Side-chain swaps in a minibinder against a PilZ domain-containing protein

Target, from unclassified Candidatus Kentron: MTTENQNQNQTAPFGRIVHEINPVTFVVDAGADKGISIDQHLSVYTSGEVIMDPDTGSELARLKLTKGIIKVIDVQEDVCLAIFKTGSVGRCLCREFPTVGDKVRPVEDTGD

Starting binder, 77 residues: SLARREAEKMARNYARYFLAYLQEGIEEGKLRSSRRAERKYQRLQRELKRELRRAARRGASPAEMESIVYRYMRKAQ

Backbone model:
Amino acid sequence: MTTENQNQNQTAPFGRIVHEINPVTFVVDAGADKGISIDQHLSVYTSGEVIMDPDTGSELARLKLTKGIIKVIDVQEDVCLAIFKTGSVGRCLCREFPTVGDKVRPVEDTGD
Amino acid sequence: SLARREAEKMARNYARYFLAYLQEGIEEGKLRSSRRAERKYQRLQRELKRELRRAARRGASPAEMESIVYRYMRKAQ
Repeated sequence: MTTENQNQNQTAPFGRIVHEINPVTFVVDAGADKGISIDQHLSVYTSGEVIMDPDTGSELARLKLTKGIIKVIDVQEDVCLAIFKTGSVGRCLCREFPTVGDKVRPVEDTGD
Repeated sequence: SLARREAEKMARNYARYFLAYLQEGIEEGKLRSSRRAERKYQRLQRELKRELRRAARRGASPAEMESIVYRYMRKAQ
């Protein structure tokens, strides 16, 4: 039995963008093995500013910088393809666009 | 300068947003996918990139660049 004991310094996101097929279409390292299905929406984000406790210097939180939503258009066992979903950030303001290395997570209730 | 670099990055991201709009619309059946339509989309993408670059160089705001993108989205329909 393999025991994986992740240290408190490691974070394991649901998935990451690992490849860009074209400027708006991405490969994610999560697929049917993690319950991904076609038309599912995934939130794309990156780790942002670390918020420190001014009294102790300890980390209070790590902000997430949300870049938008991608929609799954094809699913394999361990990866999926997803395309950037327009309108996912309210206004059409894309200062930050999804790129390789960004994290993804399922969206629980997003209105199209 | 840093302000110039950010404006140019923003212009590139708005051009990518338009590309996503086109591909999303084609996949969802809201935009045509014929060879003629593809030529139109390619022309619109080139024109949009040029217009956004000019806007960035003159210091256009995010709202101005967004307005440009919306105009092109209408042209694609």

The target site combines strand residues, including E20, K71, I83 and F84, with loops at P23–V24 and across much of K85–P98. The binder meets it mainly through helix 1, with help from helix 3. All structures and binding changes here are computed, and none has been checked by measurement. Each variant is built on and compared with the reference, the best design so far.

1. E66->R replaces a helix 3 glutamate that rests on target R91 and L93 and forms a salt bridge with R91. Predicted binding gets much worse, and no reliable pose emerges. Putting a positive charge beside R91 probably turns attraction into repulsion.

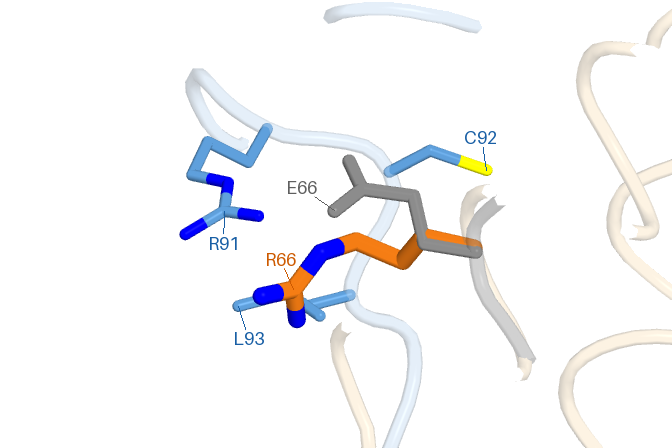
E66->R overlaid on the earlier pose near target R91 and L93, with the old side chain gray, the new one orange and target residues blue. These views use one predicted model apiece and draw its polar contacts as dashes; the description keeps to bonds found in a majority of the models.

2. Y14->E/Q23->N/E24->K changes three helix 1 residues. Y14 touches target L93, Q23 touches I83, and E24 pairs with K85 while hydrogen bonding to T86. The swaps make the modelled binder far less sticky, with no settled placement. Lysine facing target K85 is a plausible culprit, though the swaps aren't separated.

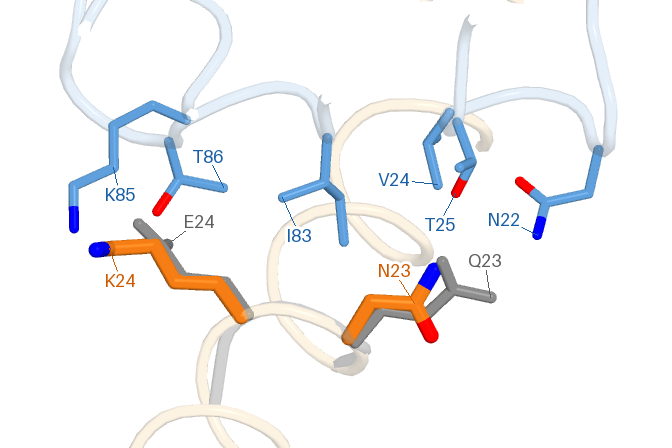
E24->K and Q23->N overlaid on the earlier pose near target I83, K85 and T86.

3. M10->F/Q23->N alters helix 1 at M10, which has no lasting contact, and Q23, which lies against target I83. The binder is predicted to bind more tightly, and this becomes the reference. F10 now packs against target R95, while N23 keeps I83. An aromatic face suits arginine's flat end, but either swap could be responsible.

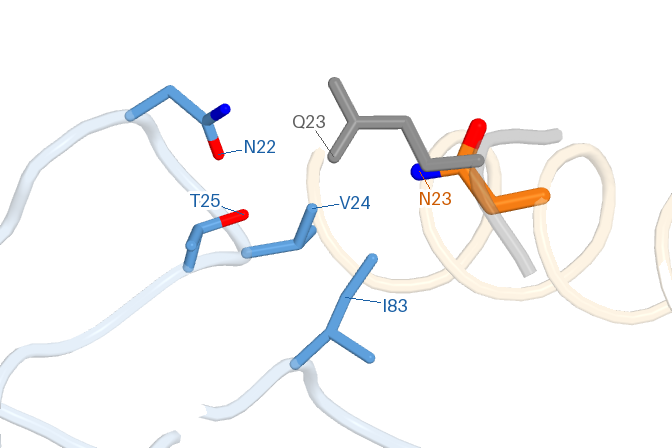
Q23->N near target V24 and I83.

4. K9->A removes the helix 1 lysine that forms a salt bridge with target E96. This is a predicted setback, so K9 stays. Alanine makes no persistent contact, and the lost charge pair is the simplest explanation.

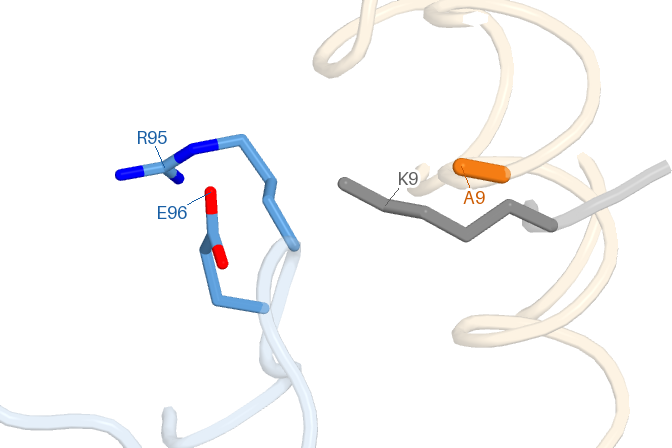
K9->A near target R95 and E96.

5. Y14->F/Y17->F/E24->V involves Y14, on target L93 and C94; Y17, on F84, T86 and C94; and E24, which holds K85 and T86. The computed verdict is strongly destabilizing for binding, and the pose becomes uncertain. Both rings survive without their hydroxyls, whereas valine can supply neither glutamate's charge nor its side-chain hydrogen bonds. That may be the larger loss.

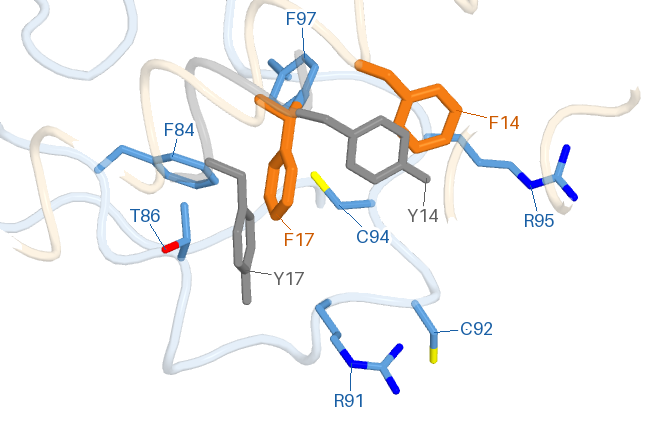
Y17->F and Y14->F near target F84, T86 and C94.

6. F10->M/L19->V/E28->Q changes helix 1 contacts with target R95, P23/V24 and K85, respectively. Predicted affinity goes down. M10 only grazes target C94, V19 keeps V24 but loses P23, and Q28 brushes K85 without a salt bridge. Binder Y14 also lets go of target L93, though a few contacts form elsewhere. Several small losses may be adding up.

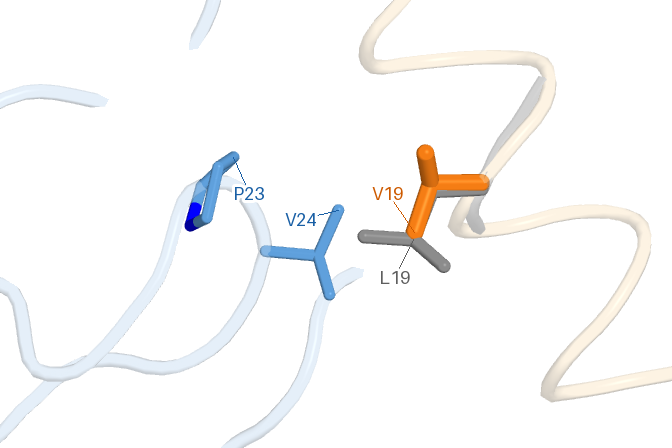
L19->V near target P23 and V24.

7. E66->Q neutralizes a residue that, in the current reference, only skims target R91. Modelled binding gets worse. Q66 has no stable contact, and among other shifts, binder K9 and N13 lose their bonds to target E96 and R95. As with the arginine swap, this suggests that negative charge helps near R91, even without a firm salt bridge.

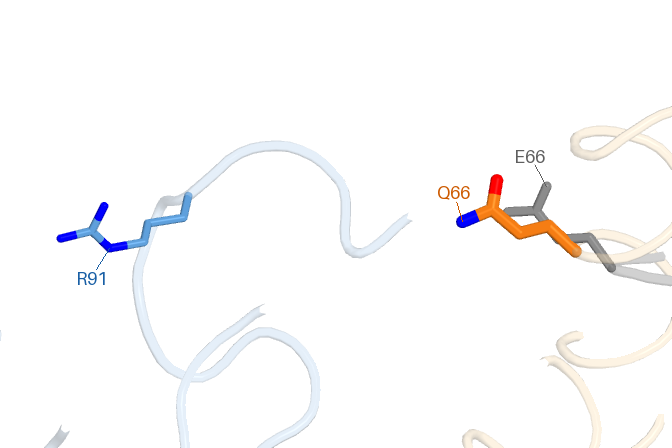
E66->Q near target R91.

8. A20->L/E28->D/Y70->G changes A20, which sits against target F84; E28, which pairs with K85; and helix 3's Y70, which lightly touches R91. This leaves the binder much less sticky in the prediction, without a dependable pose. Leucine may crowd F84, aspartate may fall short of K85, and glycine may loosen the helix. Their effects can't be disentangled.

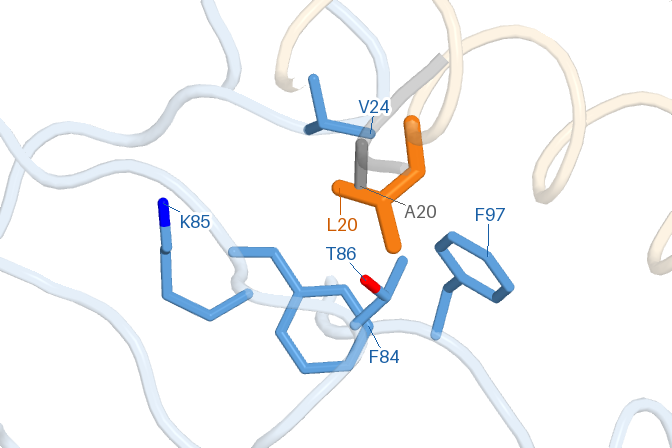
A20->L near target V24, F84 and F97.

9. N13->I/R16->I/E66->D replaces N13, which hydrogen bonds to the target R95 backbone and touches F97; R16, which pairs with target E20 and lies on P23 and F97; and E66, at the edge of R91. The binder is expected to bind far more loosely, and its position is unresolved. Isoleucine can't reproduce either polar interaction, which could account for the drop.

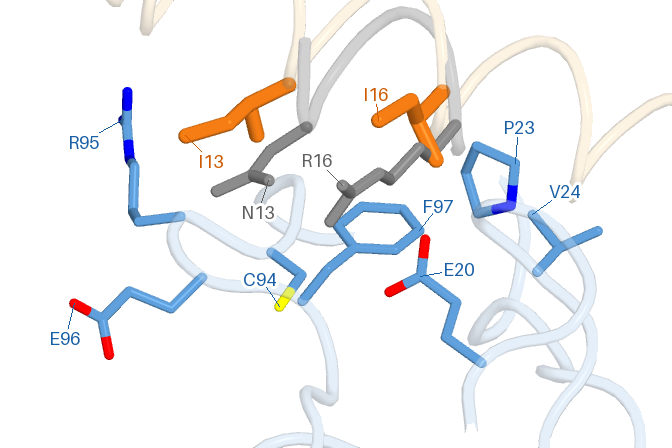
R16->I and N13->I near target E20, P23, R95 and F97.

10. N13->T changes only the helix 1 asparagine that meets the target R95 backbone and F97. It is predicted to be a major setback, with no convincing pose. Threonine is polar, but it is shorter and, like isoleucine, branches next to the backbone. The site seems to need the reach and geometry of asparagine's amide.

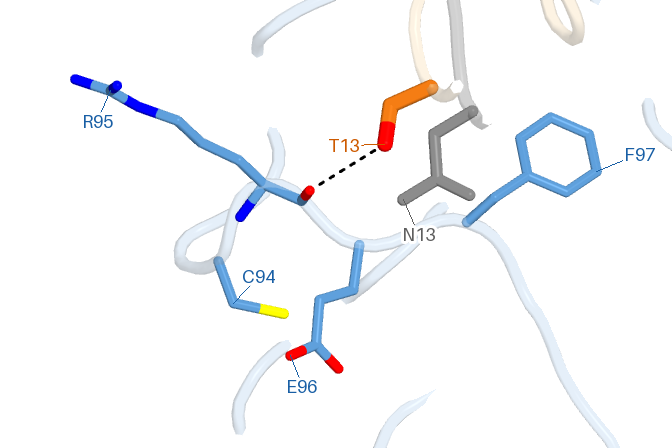
N13->T near target R95 and F97.

11. L19->W/E27->D changes the leucine on target P23 and V24 and a helix 1 glutamate paired with target K71. The pair is predicted to destabilize binding. W19 contacts target N22 and V24 but leaves P23, while D27 loses the salt bridge. The ring may be too bulky, the acid too short, or both.

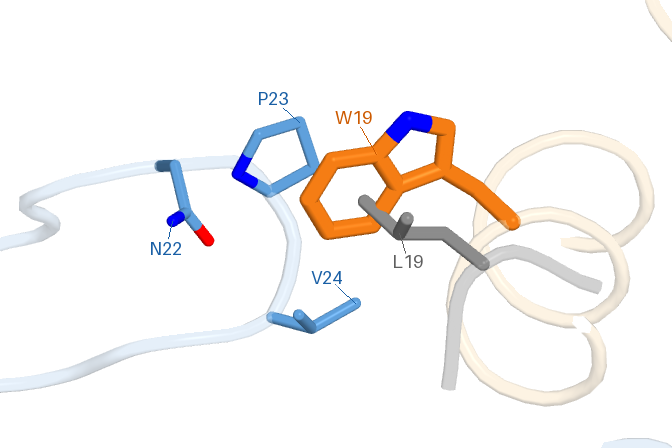
L19->W near target N22, P23 and V24.

12. R16->M replaces the arginine that lies across target P23 and F97 and pairs with E20. Predicted affinity falls sharply, and no trustworthy pose remains. Methionine offers a long hydrophobic chain but, like isoleucine, no charge, which points to the salt bridge with target E20 as important.

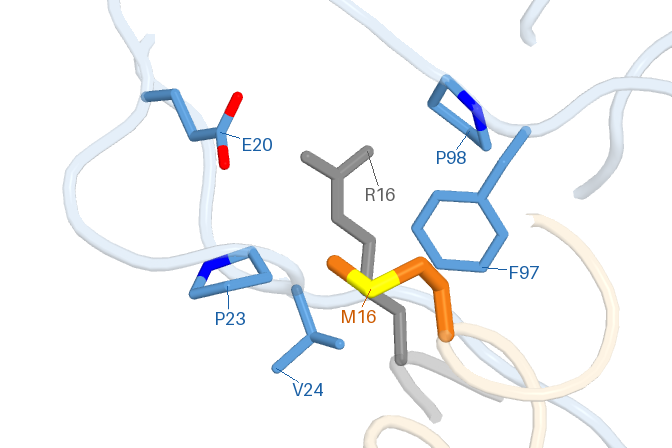
R16->M near target E20, P23 and F97.

13. L19->I reshapes the side chain on target P23 and V24 without changing its size. Computed binding gets better, making this the reference. I19 keeps both contacts, while binder E28 loses its salt bridge with target K85. The contacts don't explain the gain, though isoleucine may fit this hydrophobic patch more snugly.

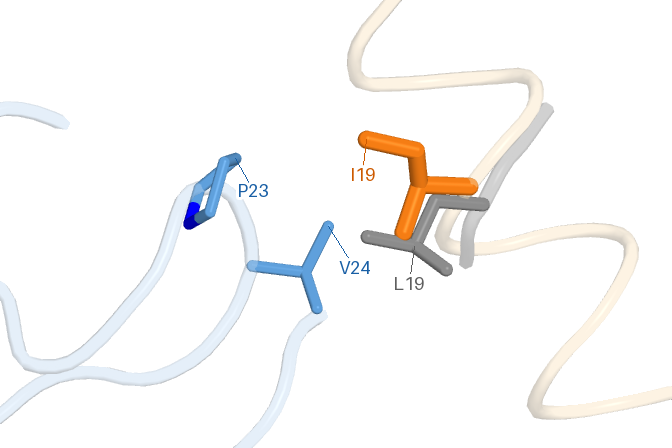
L19->I near target P23 and V24.

14. F10->M/N23->L/E24->L changes F10, on target R95; N23, in light contact with V24 and I83; and E24, bonded to K85 and T86. The binder is predicted to be far less sticky and finds no clear pose. Leucine at 24 can't make the acid's polar contacts, a likely cost, although the ring at 10 goes too.

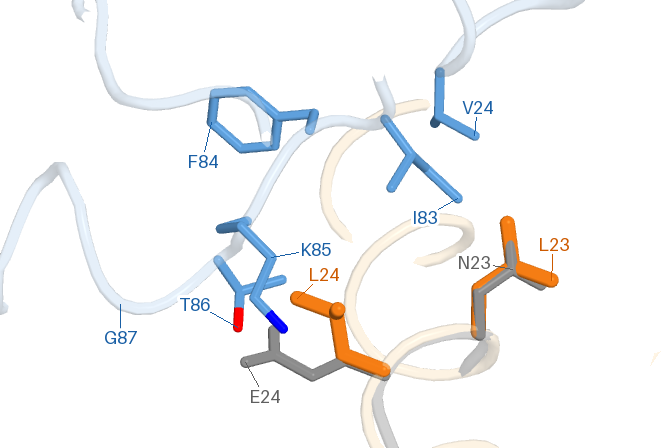
E24->L and N23->L overlaid on the earlier pose near target I83, K85 and T86.

15. A7->R/E24->D/P62->D changes A7 in helix 1 and P62 in helix 3, neither in steady contact, plus the glutamate holding target K85 and T86. The binder is expected to bind more tightly, and all three swaps enter the reference. D24 preserves glutamate's interactions, D62 forms a salt bridge with target R95, and R7 makes no lasting contact. Binder Y14 also reaches R95, while K9 loses target E96 and Y17 loses C94. The new charge pair is a plausible contributor, but it isn't tested alone.

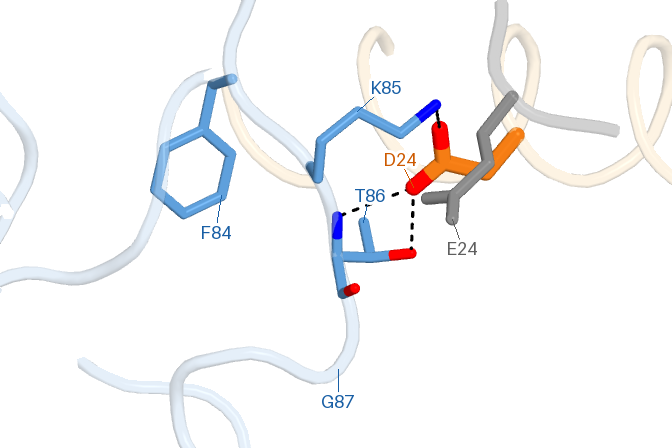
E24->D near target K85 and T86.

16. D24->H/V69->L replaces the aspartate on target K85 and T86 and a helix 3 valine against L93. This is predicted to be a large step backward, and the model can't place the binder with confidence. Histidine lacks the negative charge that suits K85, and the larger leucine might crowd L93.

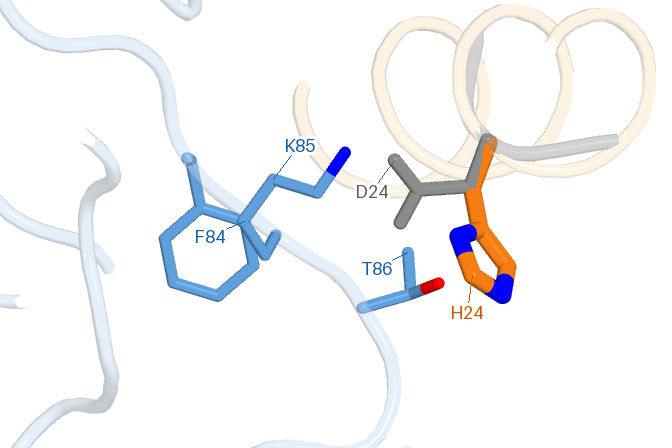
D24->H overlaid on the earlier pose near target F84, K85 and T86.

The best design overall is variant 15, which carries A7->R/M10->F/L19->I/Q23->N/E24->D/P62->D. It is predicted to bind far better than the start, with a confidently modelled interface.

Final binder: SLARREREKFARNYARYFIAYLNDGIEEGKLRSSRRAERKYQRLQRELKRELRRAARRGASDAEMESIVYRYMRKAQ

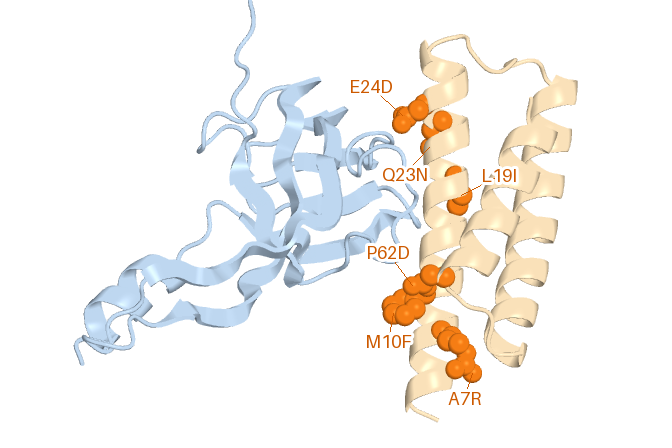
The final complex, with the target pale blue, the binder pale orange and side chains that differ from the start as orange spheres.

For this target, the predictions favor precise polar contacts along helix 1. Binder position 13 wants asparagine for the target R95 backbone, and 16 wants arginine for target E20. Position 24 appears to need an acid for K85 and T86, since every variant without one fares much worse, though always alongside other swaps. Glutamate at 66 is preferred, as is K9 over alanine, although neither keeps its salt bridge in the final model. Binder E27 and D62 supply further acids for target K71/K85 and R95.

For packing, isoleucine at 19 is favored against target P23 and V24. With less direct evidence, the predictions support aromatic F10 on target R95, Y17 and a small A20 on F84, and Y14, V69 and Y70 around L93. They argue against positive charges facing target K85 or R91, branched replacements at 13, and hydrophobic substitutes at 16 or 24.